# A nanobody against a cytosolic protein from Bacilli

A leucine in a loop of the target, a cytosolic protein from Bacilli, touched all three complementarity-determining regions (CDRs) of the starting nanobody.

Target sequence: MKSVYDVQQLLKKYGTIIYVGDRLADLELMEDELKELFQAQLIDVKDYQMALLILRHEAQIEREKREKGIKEQWNNG

Starting nanobody: QGQLVESGGGLVQPGGSLRLSCADAGDGSRVPIMAWYRQAPGKERELVARIILDGDTKYADFVKGRFTISRDNAKSTLYLQMNSLKPEDTAMYYCARIDQGRMGLRNKYWGQGTRVTVSA

A model of the two together, with the target as the first chain:
Amino acid sequence: MKSVYDVQQLLKKYGTIIYVGDRLADLELMEDELKELFQAQLIDVKDYQMALLILRHEAQIEREKREKGIKEQWNNG
Amino acid sequence: QGQLVESGGGLVQPGGSLRLSCADAGDGSRVPIMAWYRQAPGKERELVARIILDGDTKYADFVKGRFTISRDNAKSTLYLQMNSLKPEDTAMYYCARIDQGRMGLRNKYWGQGTRVTVSA
């Protein structure tokens, strides 16, 4: 498991489809879904741990891109 | 009606077998997660086994190959075959169907439970 796509395929096996049209929101909702599956004991610990790390990493990258984009807009203006 | 109704519980000697049934599970709809949970007096409800959309199964560590979860789509019924029963298996056994609800929240539907007692 190496990508957000792999996490999406994992969640699809549990009947989860997340699409709200915003990448950061989608990533955060996937994390919430993973946590609920883990708390209910429905998902393997290794799958949960790997998926959680991928989602948190990608969410941080997305947040940094949005902050950088705002900064670049101001500097160019 | 669409309610989950468990049956097949009872009193059994150690080493015995029981088959639990859960009617109306998988009633032709694609229920993503079906599961058996159990709860002993004074303890938290714990997963026994679950089956997901692709037919993949997961069992709690305490099962150790003694139980088998299955479903019969034609009868809309979920089963738990329990072999080599031990006194520590004594509990209320609950069938659950777990659907995607609101974003980030699951709808969990429970039956009334069926009692399993394994005499020491």

That leucine was L42, with each chain numbered sequentially rather than by an antibody scheme. The target site also included the stretch from K13 to I18 and an acidic helix bearing D32, E33 and E36. Every gain, loss and tie below, like every structure, was computed rather than measured. Each mutant was compared with the reference, the best design up to that point.

## G28→I

The binder's G28, in CDR1, had no lasting contact with the target. With isoleucine there, the mutant ranked about the same and was set aside. I28 found no partner either, which probably explained the tie.

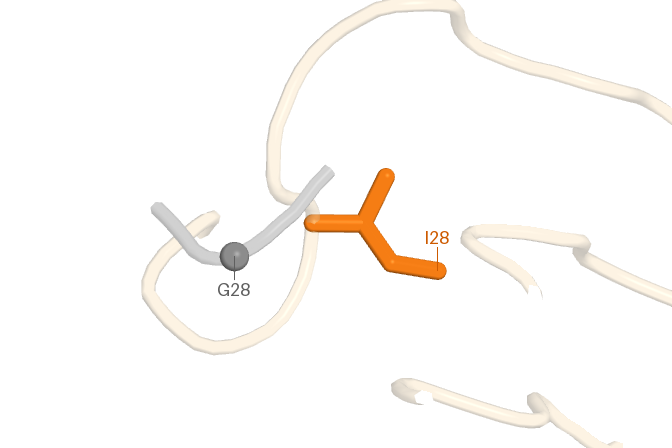
G28→I, with no target residue near enough to draw; close-ups show old side chains in gray, new ones in orange and target residues in blue. Throughout, dashed lines are the polar contacts of just the one model drawn; the text goes by what most predictions agree on, which may be fewer bonds.

## I52→L and Q100→A

I52 in CDR2 lay against target K13 and Y14, and Q100 in CDR3 against T16. The double mutant ranked better and became the reference. L52 kept the same partners, while A100 only grazed G15. Binder R45, R50 and D56 gained contacts with target Q41, Y14 and K13, respectively, although binder R106 lost hold of E36. The interface may have settled differently, but neither mutation could be credited alone.

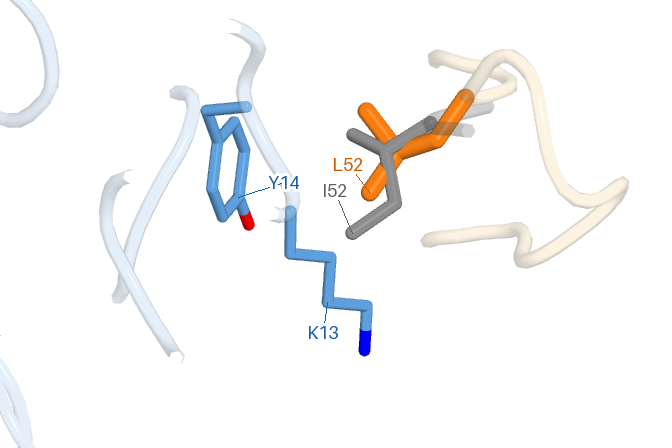
I52→L beside target K13 and Y14.

## D56→Y and K108→H

Both original residues formed salt bridges, D56 in CDR2 with target K13 and K108 in CDR3 with E36. Computed binding went down, and the pair was dropped. No reliable pose emerged, so the loss of charge pairing was only a possible cause.

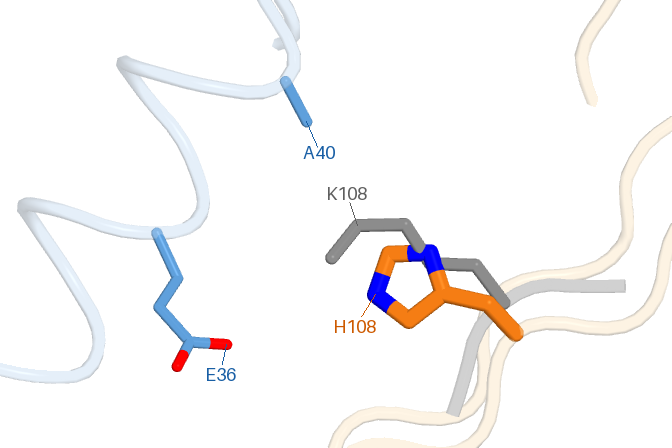
K108→H with target E36 and A40.

## K108→F

This mutation alone removed the lysine paired with target E36. Predicted affinity rose, and F108 was carried forward. Its ring rested against target E36, A40 and L42, suggesting that covering this partly nonpolar patch was worth more than the salt bridge.

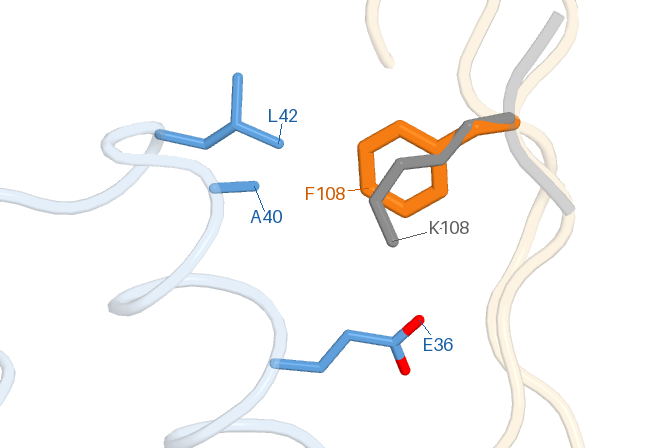
K108→F near target E36, A40 and L42.

## M103→I and G104→R

In CDR3, M103 leaned on target V20, while G104 skimmed L29, D32, E33 and E36. The mutant came out behind in the prediction and was discarded. R104 reached L29, but I103 had no stable partner, and binder G101 lost its backbone hydrogen bonds to target G15 and I17. Together, the mutations may have displaced the loop.

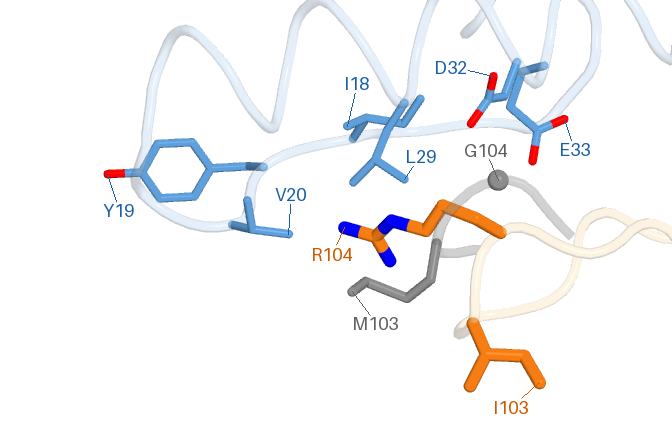
M103→I and G104→R with target V20, L29, D32 and E33.

## M103→F and F108→L

M103 touched target V20, and F108 covered E36, A40 and L42. This pair ranked far worse, leaving the reference in place. F103 met V20 and L29, but L108 made no persistent contact, and binder R50 and K58 lost hydrogen bonds to the target backbone at L42 and Q41. Leucine was perhaps too small to replace the ring, though the two effects could not be separated.

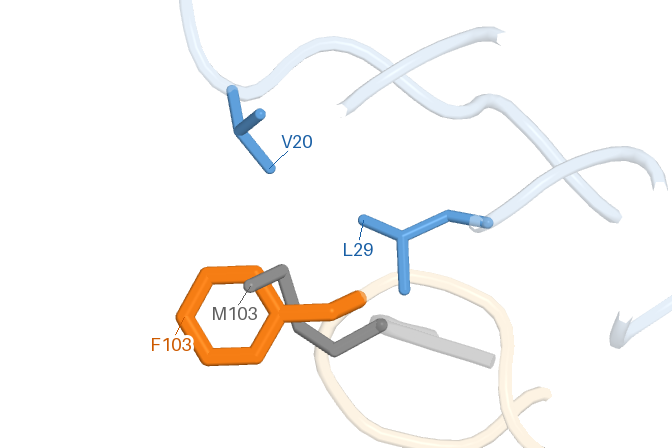
M103→F beside target V20 and L29.

## L105→R

L105 in CDR3 only brushed target E33 and E36. Computed binding went up with arginine, which joined the reference. R105 formed a hydrogen bond to E33 through its backbone, and its positive charge probably suited the acidic helix better than a nonpolar side chain did.

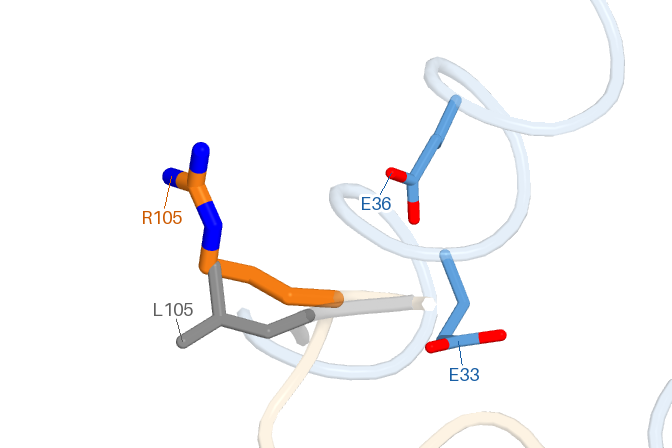
L105→R near target E33 and E36.

## G104→R

G104, in light contact with target L29, D32, E33 and E36, was now mutated alone. Predicted affinity fell, so glycine stayed. R104 merely grazed E33, and binder M103 lost its contact with L29. The bulky side chain may have disturbed its neighbour without earning a salt bridge.

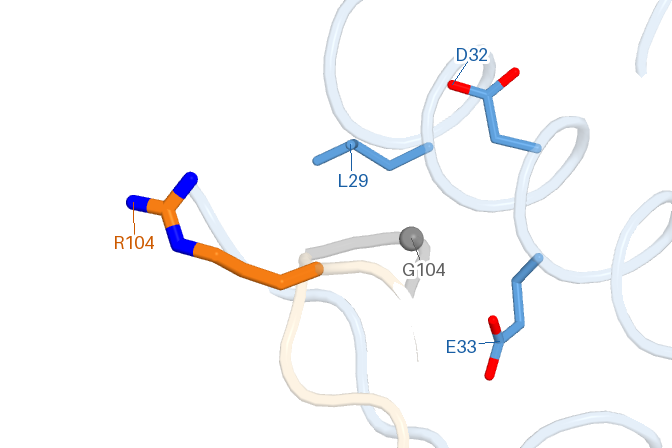
G104→R with target L29, D32 and E33.

## R106→W

R106 in CDR3 hydrogen-bonded to target Y14, T16 and E36, formed a salt bridge with E33 and touched L37. The ranking hardly moved, and arginine was retained. W106 lay against all of these residues and bonded to the backbone of E33, while binder G101 lost its backbone bonds. Broad aromatic packing apparently offset the lost polar interactions.

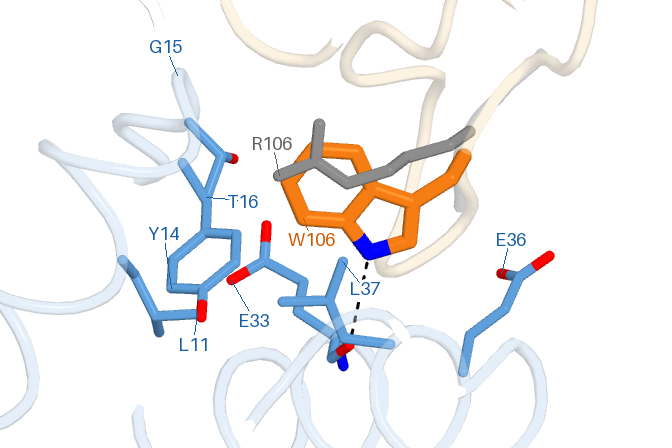
R106→W among target Y14, T16, E33, E36 and L37.

## G101→I

G101 in CDR3 paired backbone to backbone with target G15 and I17. The mutant ranked worse and was not kept. I101 lost those hydrogen bonds and only skimmed G15 and E33. Lacking a side chain, glycine probably allowed a close approach that branched isoleucine could not.

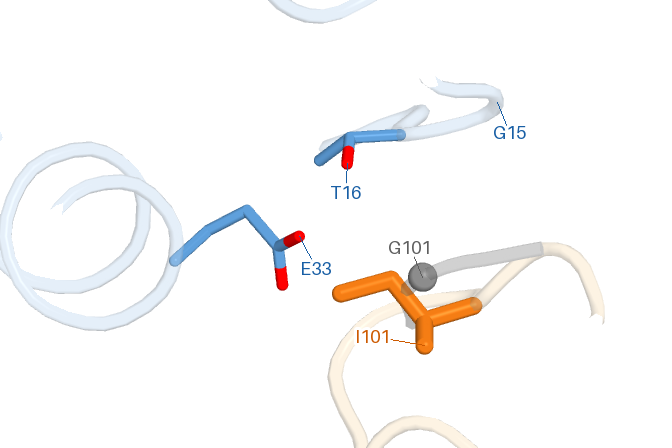
G101→I beside target G15, T16 and E33.

## A35→F

A35 in CDR1 made glancing contact with target L42. Predicted affinity fell sharply, and alanine remained. The complex could not be modelled with confidence, so no contacts explained the fall, although crowding around L42 was plausible.

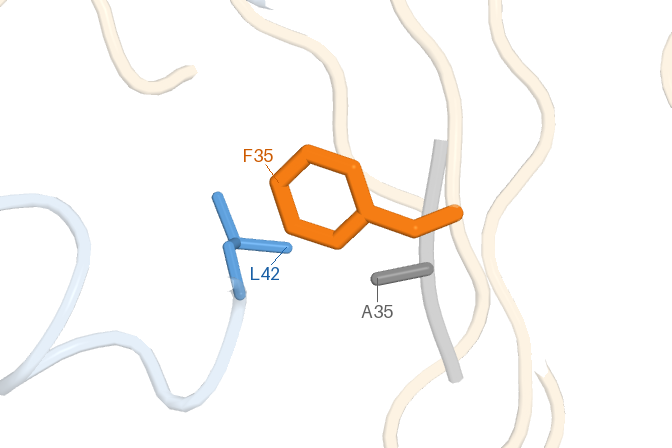
A35→F with target L42.

## R105→K

The backbone of R105 hydrogen-bonded to target E33. With lysine, computed binding stayed about level, and the reference stood. K105 touched E33 and E36 only lightly, suggesting that the shared positive charge mattered more than that particular bond.

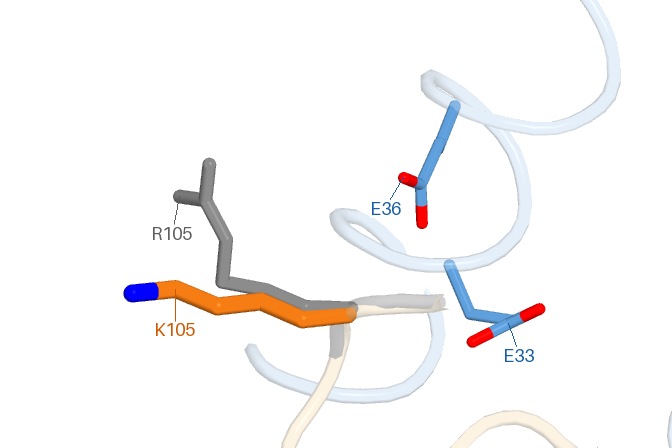
R105→K near target E33 and E36.

## D56→Q and K58→T

In CDR2, D56 paired with target K13, while K58 bonded to the backbone of Q41 and lay along L42 and I43. The mutant came out far behind in the prediction and was dropped. Q56 scarcely reached K13, T58 had no regular partner, and binder R50 and F108 each lost an interaction with L42. R50 also sat close to the like-charged target K13. Lost anchoring and repulsion may both have contributed, with each mutation's share unknown.

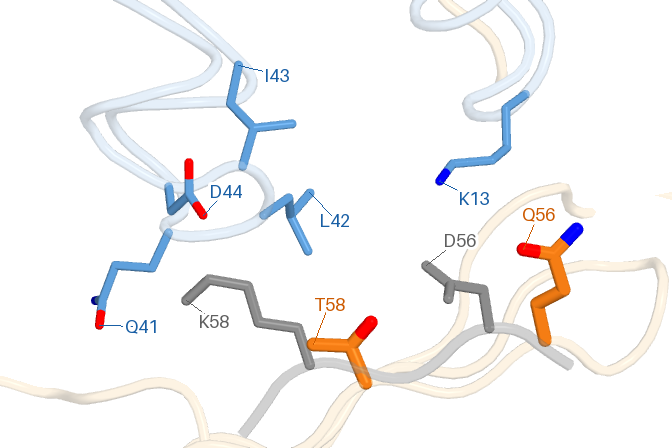
D56→Q and K58→T with target K13, Q41, L42, I43 and D44.

## G28→I and M103→G

G28 still had no lasting partner, whereas M103 rested on target V20 and L29. The pair came out ahead in the prediction and became the reference. I28 stayed off the target, while the backbone of G103 hydrogen-bonded to E33. Since G28→I alone had been neutral, albeit in an earlier background, M103→G was the likelier cause, perhaps by letting CDR3 bend toward the helix.

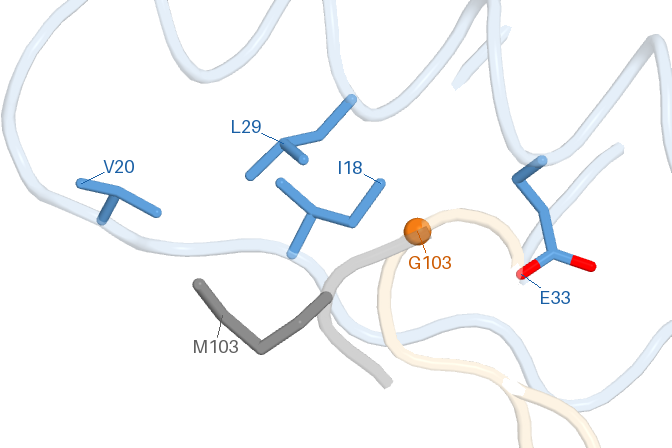
M103→G near target I18, V20, L29 and E33.

## K58→R

K58 held the backbone of target Q41 and touched L42 and I43. Predicted affinity was essentially unchanged, so lysine stayed. R58 instead formed a salt bridge with target D44, seemingly an even trade.

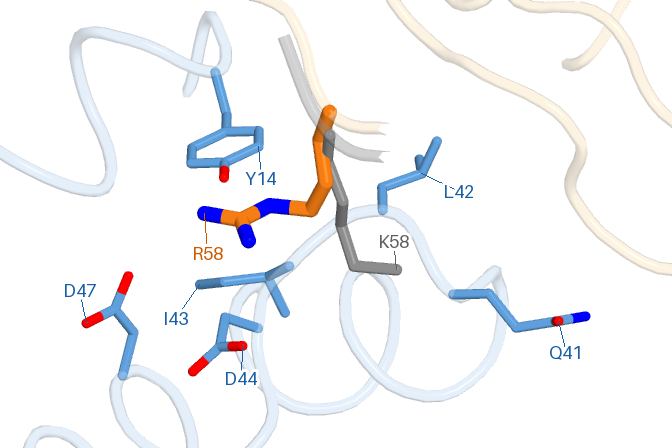
K58→R beside target Q41, L42, I43 and D44.

## R106→N

R106 linked target Y14 and T16 with E33 and E36. Computed binding went down with asparagine, which was not adopted. N106 hydrogen-bonded to E33 and E36 but no longer reached Y14 or T16, and binder G101 and G103 lost their backbone bonds to the target. Unlike arginine or tryptophan, asparagine was probably too short to span the site.

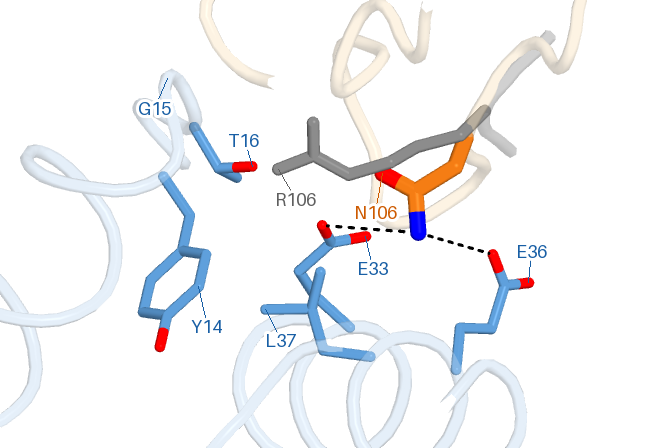
R106→N among target Y14, T16, E33 and E36.

## G104→R beside G103

G104, now next to another glycine, brushed target E33 and E36. This time the arginine mutant roughly tied with the reference, which was retained. R104 made the same faint contacts. Its earlier penalty may therefore have depended on the neighbouring methionine.

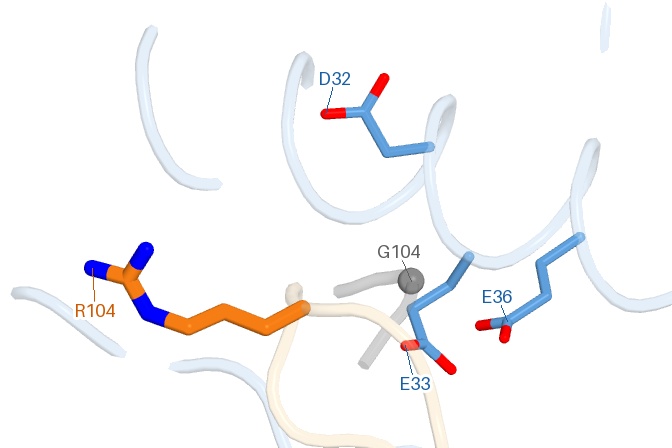
G104→R with target D32, E33 and E36.

## The resulting design

The best design carried G28→I, I52→L, Q100→A, M103→G, L105→R and K108→F. It ranked far better than the start, with a confidently predicted interface.

Final nanobody: QGQLVESGGGLVQPGGSLRLSCADAGDISRVPIMAWYRQAPGKERELVARILLDGDTKYADFVKGRFTISRDNAKSTLYLQMNSLKPEDTAMYYCARIDAGRGGRRNFYWGQGTRVTVSA

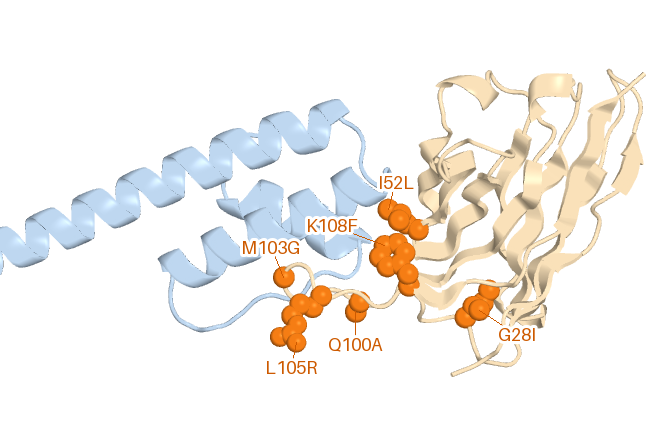
The final complex, with the target in pale blue, the binder in pale orange and side chains differing from the start as orange spheres.

## What the predictions favored

Around target L42, the predictions favored nonpolar packing from binder I33, I98 and an aromatic residue at 108, with Y37, L47 and R50 hydrogen-bonding to target A40, Q41 and L42. CDR2 fared well with aspartate at 56 facing target K13 and a long, positive side chain at 58.

In CDR3, the preferred pattern was glycine at 101 and 103 for backbone hydrogen bonds, a positive residue at 105 near the acidic helix, and arginine or tryptophan at 106 to reach from target Y14 to E36. Arginine at 104 was neutral at best, so charge alone did not suffice. The changes to avoid, by these predictions, were added bulk at binder positions 35 and 101, a short side chain at 106, the pairing of F103 with L108, and removal of the charges at 56 and 58 together.